Biochemist: The site on this bacterial fluoroacetyl-CoA thioesterase is mostly beta strands, with lysines and glutamates lying among leucine and aromatic side chains. How does an antibody cover such a surface, when burying a charge means taking away its water?

The target sequence is: MELKAGMTAKAELLVDKTCTADVWGSGNLEVLSTPRLIALMEQAATEVLKGRLEEGMTSVGTSIKMSHTAATPIGLTVWAEAKLLSFSGRTFEFYIKAFDEAGSIGEAEHTRAAVKIERFMEKVLAKRK

The starting antibody Fv is: VH: QVQLQESGPGLVKPSETLSLTCTVSGFSVSGAEWHWVRQAPGKGLEWLGVIDKAGDFTYNTPFTSRLTISVDTSKNQFSLKLSSVTAADTAVYYCARGYFVEFDHWGQGTLVTVSS VL: EIVLTQSPDFQSVTPKEKVTITCRASQSVSKVLHWYQQKPDQSPKLLIKAAKTLESGIPSRFSGSGSGTDFTLTINSLEAEDAATYYCQQYSFGLVTFGQGTKLEIK

Predicted starting complex, target first:
Amino acid sequence: MELKAGMTAKAELLVDKTCTADVWGSGNLEVLSTPRLIALMEQAATEVLKGRLEEGMTSVGTSIKMSHTAATPIGLTVWAEAKLLSFSGRTFEFYIKAFDEAGSIGEAEHTRAAVKIERFMEKVLAKRK
Amino acid sequence: QVQLQESGPGLVKPSETLSLTCTVSGFSVSGAEWHWVRQAPGKGLEWLGVIDKAGDFTYNTPFTSRLTISVDTSKNQFSLKLSSVTAADTAVYYCARGYFVEFDHWGQGTLVTVSS
Amino acid sequence: EIVLTQSPDFQSVTPKEKVTITCRASQSVSKVLHWYQQKPDQSPKLLIKAAKTLESGIPSRFSGSGSGTDFTLTINSLEAEDAATYYCQQYSFGLVTFGQGTKLEIK
Repeated sequence: MELKAGMTAKAELLVDKTCTADVWGSGNLEVLSTPRLIALMEQAATEVLKGRLEEGMTSVGTSIKMSHTAATPIGLTVWAEAKLLSFSGRTFEFYIKAFDEAGSIGEAEHTRAAVKIERFMEKVLAKRK
Repeated sequence: QVQLQESGPGLVKPSETLSLTCTVSGFSVSGAEWHWVRQAPGKGLEWLGVIDKAGDFTYNTPFTSRLTISVDTSKNQFSLKLSSVTAADTAVYYCARGYFVEFDHWGQGTLVTVSS
Repeated sequence: EIVLTQSPDFQSVTPKEKVTITCRASQSVSKVLHWYQQKPDQSPKLLIKAAKTLESGIPSRFSGSGSGTDFTLTINSLEAEDAATYYCQQYSFGLVTFGQGTKLEIK
């Protein structure tokens, strides 16, 4: 499985009440919440890497810089498309664009790191003491 | 196999509207982002604007009041209109396909001269 | 607005030399910086994308580096056909700018 710069993938979402700002606590309106859009953007980036990491590995997001420039009501579809710009070692850089049925709704620069699942979770769970 | 070809009048009078069309072959105009870039004689490249897959357009700031970009999916074309032209608008005009953040295909360019 | 400033504006070069062209952004563009080659009377041609990735079909003597604000295009062992004008280009949240260009001529 060969990863190459320039690869793209998509993720889609039908906006319903579970996605809205009032439910997510990020606002008071029944529109797609910014945190949920960010989650969709990350999902698109993970789809680029799907099946292309070594056995026993996954990726974690380490940073995102994004804009959410238009609201989307319940009942419309939103999608995000991620492009792998470059990668080095276990770090991956993405550019992500998001749309609804009426147009562009946001963009992001996003970084992910590959981690070994068992070792990573061991360190995380050690915080429970 | 993707090809872009600009067409339109080579001469436009001052104060009139410059109108160009880019014909796309080997790829659906609905499937990408489409840009206009120009180059005044002896000068560098100047980005004019883009129309995206959703039909939204963004223009470079100096052109926002004068520039329109549109798409005709039935003819697999996209177009440029620049109103109220002056001699400063004399340039070679390129259409280009956007692939997220870079331009991977360009038309051959067409010279438009603004002169009375 | 992000301004891209290239250096030098012009350089007279000898075949087989190593040539370095720089591009400086007025704000960080991360790695979203691309290089184009334009030969006389031709359309621009994508050389390098995302600071360092060669476009398919581009000779390996071309390379790119940099991140943030400072970027470099290098031609190792220049060939006569590399005489052209070179442009950097950035993309930031829907807006595109080009550097002013660097013209290379053969001595």

Structural biologist: We can compare variants, each against the working design, meaning the best so far. All structures and outcomes here come from computation rather than measurement. Numbering runs sequentially along each chain, without an antibody scheme.

Biochemist: Take light valine 32 to isoleucine, in CDR-L1. What happens?

Structural biologist: The variant is less likely to bind, by the model. Light Val32 only grazes target Leu85 and Tyr95. Isoleucine adds a carbon that might reach them, but the variant has no reliable placement on the target, so contacts cannot explain the loss. The start remains the working design.

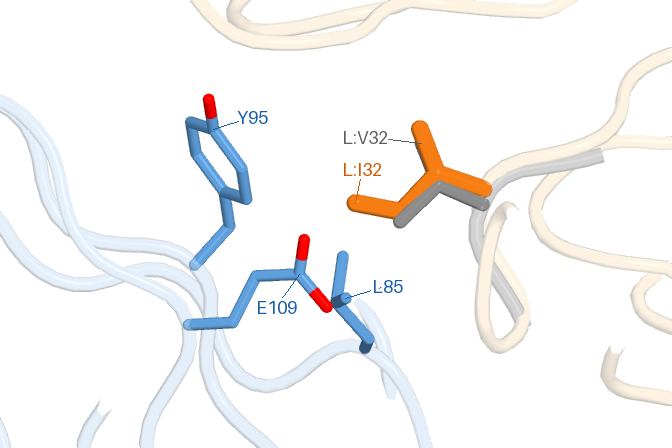
Light valine 32 to isoleucine near target Leu85, Tyr95 and Glu109, with the old side chain gray, the new one orange and target residues blue. The close-ups each come from a single predicted structure, whose polar contacts are dashed; the description keeps to bonds found in a majority of the models.

Biochemist: And light threonine 53 to methionine, in CDR-L2?

Structural biologist: That swap is predicted to be harmful, and it is dropped. Light Thr53 brushes target Ala5 and Leu85. Methionine replaces a small polar group with a long, flexible, greasy one, but the modelled complex is too uncertain to show why that matters.

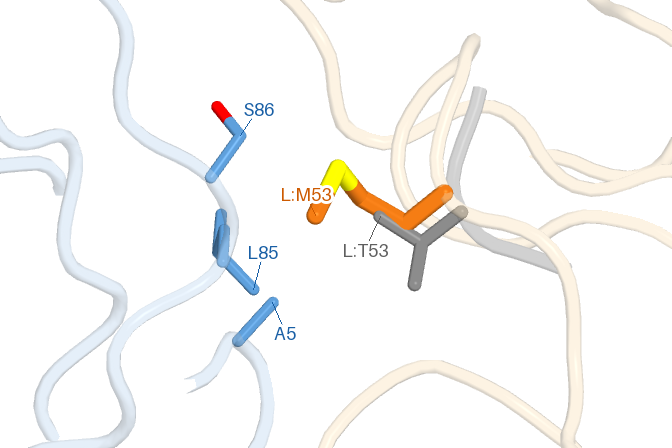
Light threonine 53 to methionine, beside target Ala5, Leu85 and Ser86.

Biochemist: What about heavy tyrosine 99 to lysine in CDR-H3, with light tyrosine 91 to phenylalanine in CDR-L3?

Structural biologist: The pair underperforms badly in silico. Heavy Tyr99 rests against target Lys83, hydrogen-bonds to it through its own backbone, and also bonds to the backbone of target Gly6. Light Tyr91 lies against target Tyr95 and Lys97 and hydrogen-bonds to Lys97 and Glu107. No dependable structure emerges for the variant. A positive charge beside target Lys83 could hurt, as could losing the light Tyr91 hydroxyl, but the effects cannot be separated. Neither swap is kept.

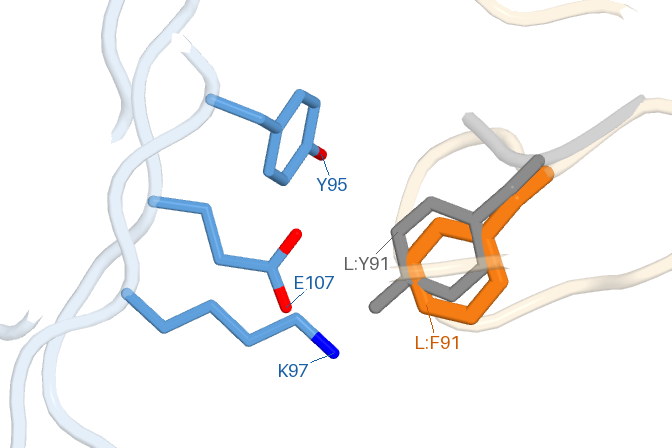
Light tyrosine 91 to phenylalanine, laid onto the earlier design's pose, with target Tyr95, Lys97 and Glu107.

Biochemist: How does heavy tyrosine 99 to aspartate fare?

Structural biologist: It is predicted to be helpful. Heavy Asp99 gives up the ring's packing and the bond to target Gly6, keeps the backbone hydrogen bond to target Lys83, and adds a salt bridge to that lysine. Pairing the charge seems worth more than covering it with a ring. This becomes the working design.

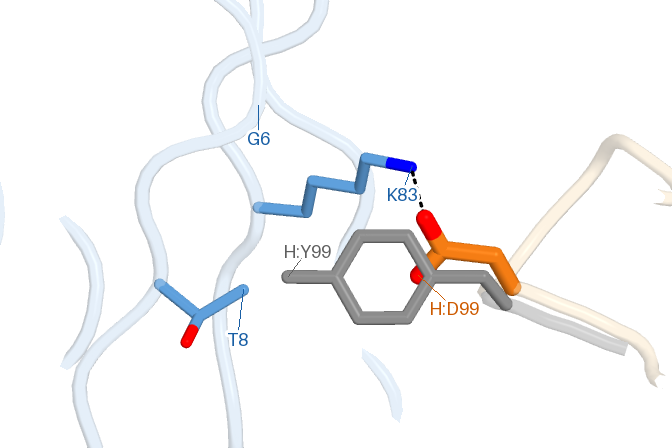
Heavy tyrosine 99 to aspartate, with target Gly6, Thr8 and Lys83.

Biochemist: Suppose we now combine light valine 32 to isoleucine with light lysine 52 to serine, in CDR-L2.

Structural biologist: Together they outperform the working design in silico, and both carry forward. Light Ile32 nestles against target Leu85, Tyr95 and Glu109, where valine made only glancing contact. Light Lys52 skimmed target Ser86, Phe87 and Ser88, while the serine has no lasting partner. Elsewhere, light Ser30 gains a hydrogen bond to target Glu109, and light Phe93 reaches target Ala108. Light Lys31 loses its packing and salt bridge with target Glu93, and heavy Asp56 its bond to the backbone of target Ser104.

Isoleucine alone hurt the start, so its effect may depend on light Ser52 or heavy Asp99, or the serine may supply the gain. Neither swap can take the credit alone.

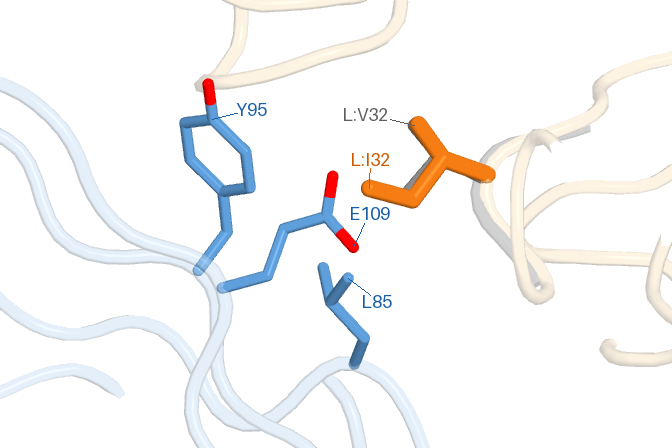
Light valine 32 to isoleucine in the paired variant, with target Leu85, Tyr95 and Glu109.

Biochemist: What of heavy glutamate 33 to alanine in CDR-H1, plus light serine 30 to phenylalanine in CDR-L1?

Structural biologist: By the model, that variant is far less likely to bind, so it is set aside. Heavy Glu33 lies against target Lys97 and forms a salt bridge with it, and light Ser30 bonds to target Glu109. Neither new side chain can make those polar bonds. That is a plausible cause, though the variant's placement is unreliable and either swap could dominate.

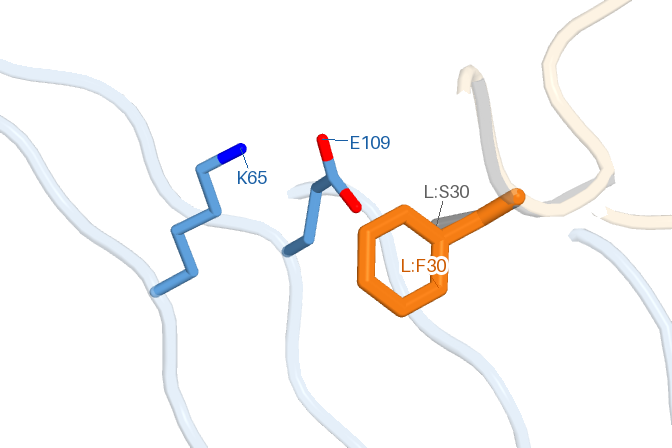
Light serine 30 to phenylalanine, laid onto the earlier design's pose, with target Lys65 and Glu109.

Biochemist: And heavy glycine 98 to leucine, in CDR-H3?

Structural biologist: It is predicted to be very harmful. Heavy Gly98 has no consistent contact with the target, and the leucine variant finds no convincing fit, so contacts offer no explanation. The loop may need glycine's small size or backbone freedom to position the residues that follow. Glycine stays.

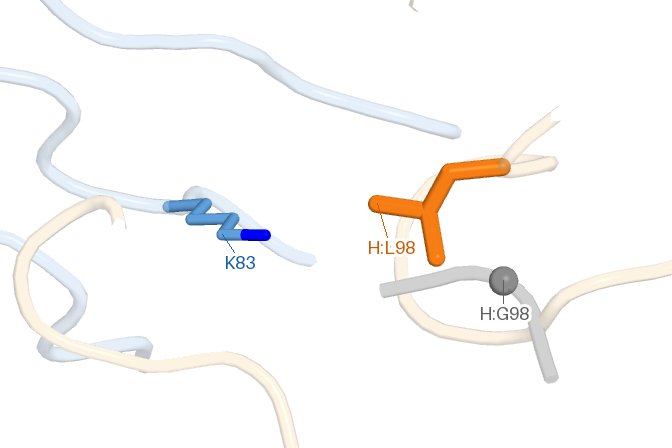
Heavy glycine 98 to leucine, near target Lys83.

Biochemist: What does heavy aspartate 56 to lysine do, in CDR-H2?

Structural biologist: It makes binding more likely, by the model, and joins the working design. Heavy Asp56 no longer has a stable target contact, and the lysine merely brushes target Ser104. So little contact does not explain the gain. A longer-range electrostatic effect is possible, but that is a guess.

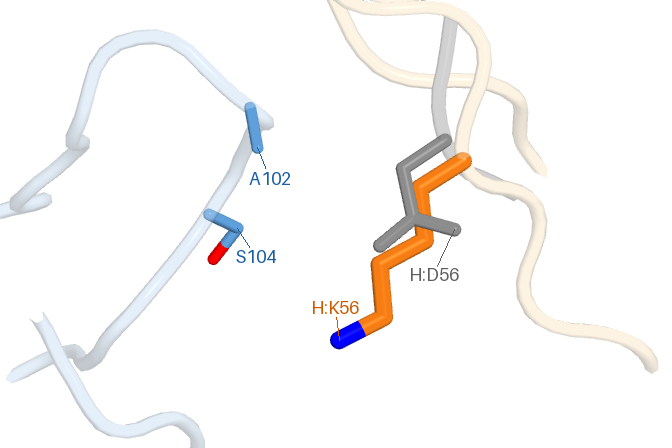
Heavy aspartate 56 to lysine, with target Ala102 and Ser104.

Biochemist: How about light isoleucine 32 to tryptophan?

Structural biologist: In silico, it underperforms by a wide margin. Light Trp32 still meets target Leu85 and Glu109, but loses isoleucine's contact with Tyr95. Also gone are the backbone bond from heavy Asp99 to target Lys83, the bond from light Ser30 to target Glu109, and the packing of light Ala50 against target Leu85. Such scattered losses suggest that the bulky ring pushes the surfaces out of register. Isoleucine is retained.

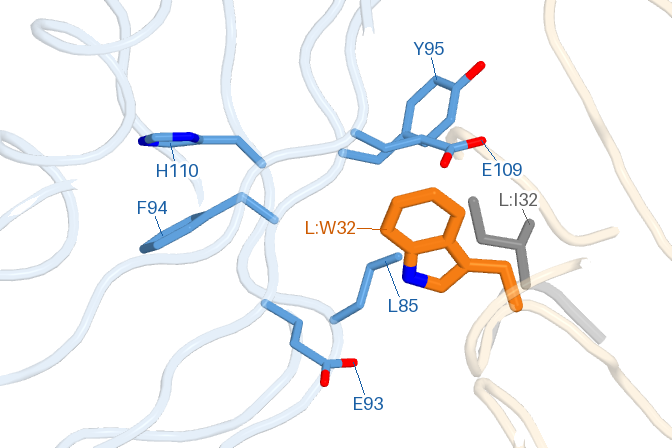
Light isoleucine 32 to tryptophan, among target Leu85, Glu93, Tyr95 and Glu109.

Biochemist: And heavy valine 101 to tyrosine, in CDR-H3?

Structural biologist: The model makes this variant much less likely to bind, and valine stays. Heavy Val101 sits against target Tyr95. There may be no room for a ring there, although the variant yields no trustworthy structure to confirm it.

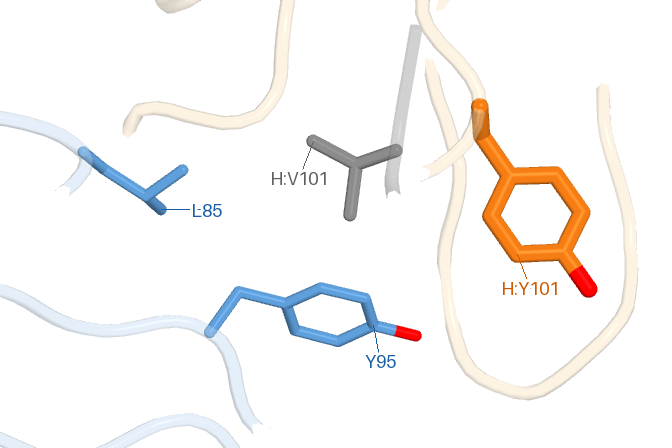
Heavy valine 101 to tyrosine, beside target Leu85 and Tyr95.

Biochemist: What happens with heavy aspartate 99 to glutamate?

Structural biologist: That is predicted to be harmful. Both acids make the same backbone hydrogen bond and salt bridge with target Lys83, so the contacts do not distinguish them. Perhaps the longer, more flexible glutamate costs more to hold in place. The working design keeps aspartate.

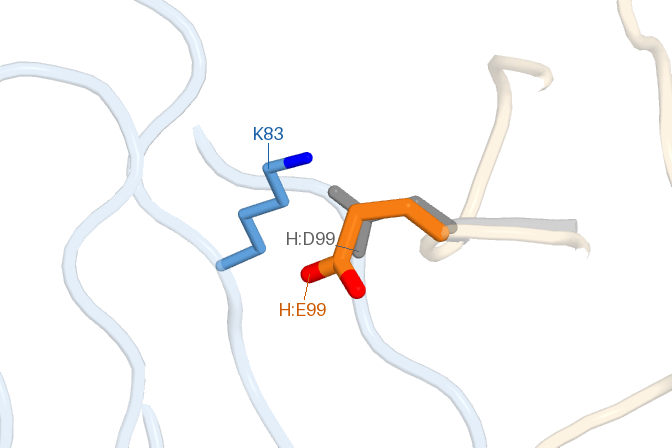
Heavy aspartate 99 to glutamate, with target Lys83.

Biochemist: Consider heavy aspartate 52 to threonine in CDR-H2, with heavy phenylalanine 100 to tyrosine in CDR-H3.

Structural biologist: The combination underperforms in silico and is not adopted. Heavy Asp52 hydrogen-bonds to the backbone of target Ser104, whereas threonine holds no contact. Heavy Phe100 lies across target Thr8, Glu81, Ala82, Lys83, Tyr95 and Lys97. Tyrosine keeps most of that, and the backbone bond to Lys97, but loses Ala82 and Tyr95. Heavy Lys53 gains packing against target Phe99. The missing hydrogen bond, the altered ring fit or both could be responsible.

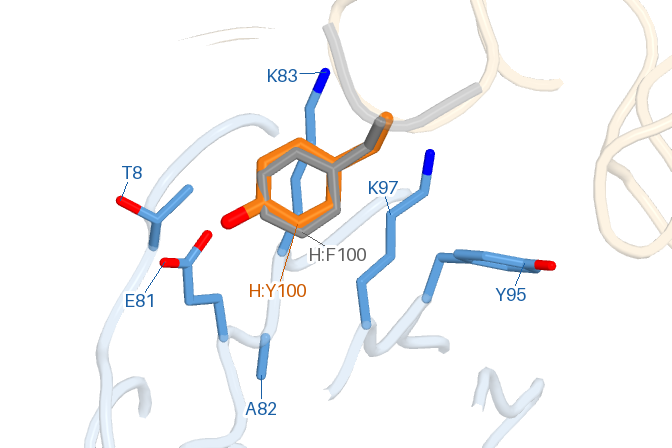
Heavy phenylalanine 100 to tyrosine, among target Thr8, Glu81, Ala82, Lys83, Tyr95 and Lys97.

Biochemist: And heavy lysine 53 to histidine in CDR-H2, with light tyrosine 91 to valine?

Structural biologist: Those swaps together are predicted to be strongly harmful. Heavy His53 rests on target Phe99 but lacks lysine's salt bridge to target Glu81. Light Val91 scarcely reaches target Tyr95, giving up tyrosine's packing and its hydrogen bonds to target Lys97 and Glu107. The backbone of light Gly94 gains a bond to target Glu107, while light Ser30 and Phe93 lose their contacts with target Glu109. The polar losses probably matter, but neither swap is isolated, and neither is kept.

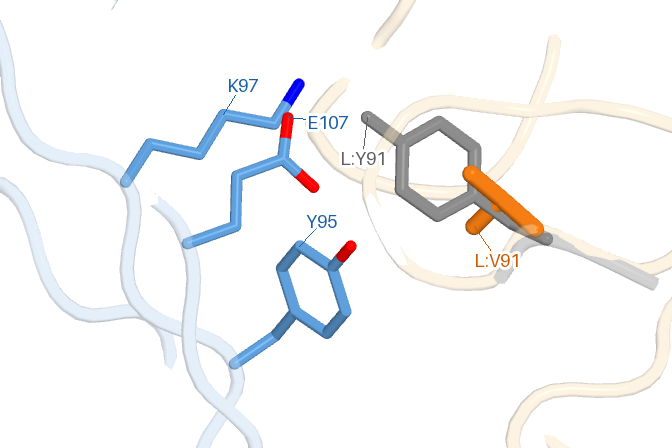
Light tyrosine 91 to valine, with target Tyr95, Lys97 and Glu107.

Biochemist: What about heavy glutamate 33 to leucine?

Structural biologist: Binding becomes less likely, by the model. Heavy Leu33 still leans on target Lys97 but cannot form the salt bridge, which suggests that the charge contributes beyond the packing. Glutamate stays.

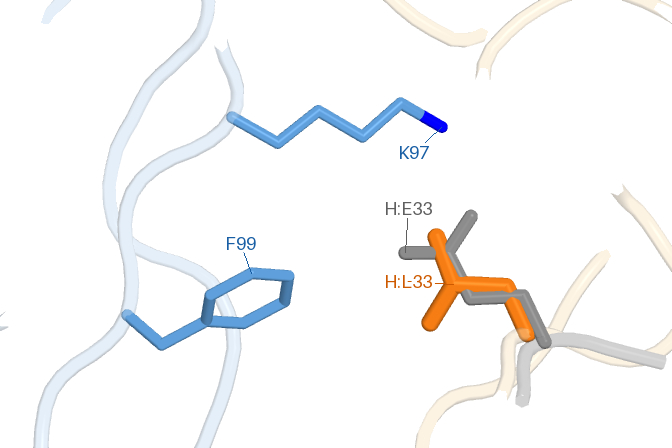
Heavy glutamate 33 to leucine, beside target Lys97 and Phe99.

Biochemist: Which design comes out best overall?

Structural biologist: The one carrying heavy tyrosine 99 to aspartate, heavy aspartate 56 to lysine, light valine 32 to isoleucine and light lysine 52 to serine. It far outperforms the start in silico, and its interface is confidently predicted.

Its sequence is: VH: QVQLQESGPGLVKPSETLSLTCTVSGFSVSGAEWHWVRQAPGKGLEWLGVIDKAGKFTYNTPFTSRLTISVDTSKNQFSLKLSSVTAADTAVYYCARGDFVEFDHWGQGTLVTVSS VL: EIVLTQSPDFQSVTPKEKVTITCRASQSVSKILHWYQQKPDQSPKLLIKAASTLESGIPSRFSGSGSGTDFTLTINSLEAEDAATYYCQQYSFGLVTFGQGTKLEIK

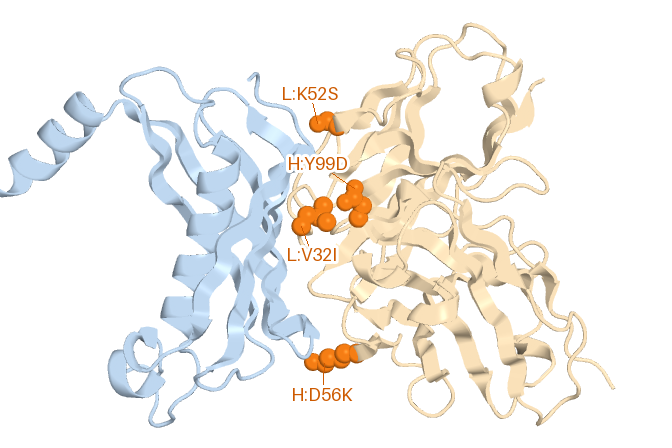
The whole final complex, with the target pale blue, the binder pale orange and side chains that differ from the start as orange spheres.

Biochemist: So what does this target want from a binder?

Structural biologist: The predictions favor matched charges around closely fitted rings. Heavy Asp99 and Glu102 pair with target Lys83, heavy Glu33 with target Lys97, and heavy Lys53 with target Glu81. Heavy Phe100 and light Tyr91 and Phe93 spread over the strands, while light Tyr91, light Ser30 and heavy Asp52 supply side-chain hydrogen bonds. Of these, only heavy positions 33 and 99 are tested singly, and both favor an acid, the shorter one at 99.

Near target Leu85 and Tyr95, the model favors modest aliphatic side chains, as in heavy Val101 and light Ile32, the latter only alongside its accompanying swaps. It also prefers lysine to aspartate at heavy 56, for unclear reasons. The predictions argue against large rings at light 32 or heavy 101, leucine in place of heavy Gly98, and leaving the target's charged residues without polar partners.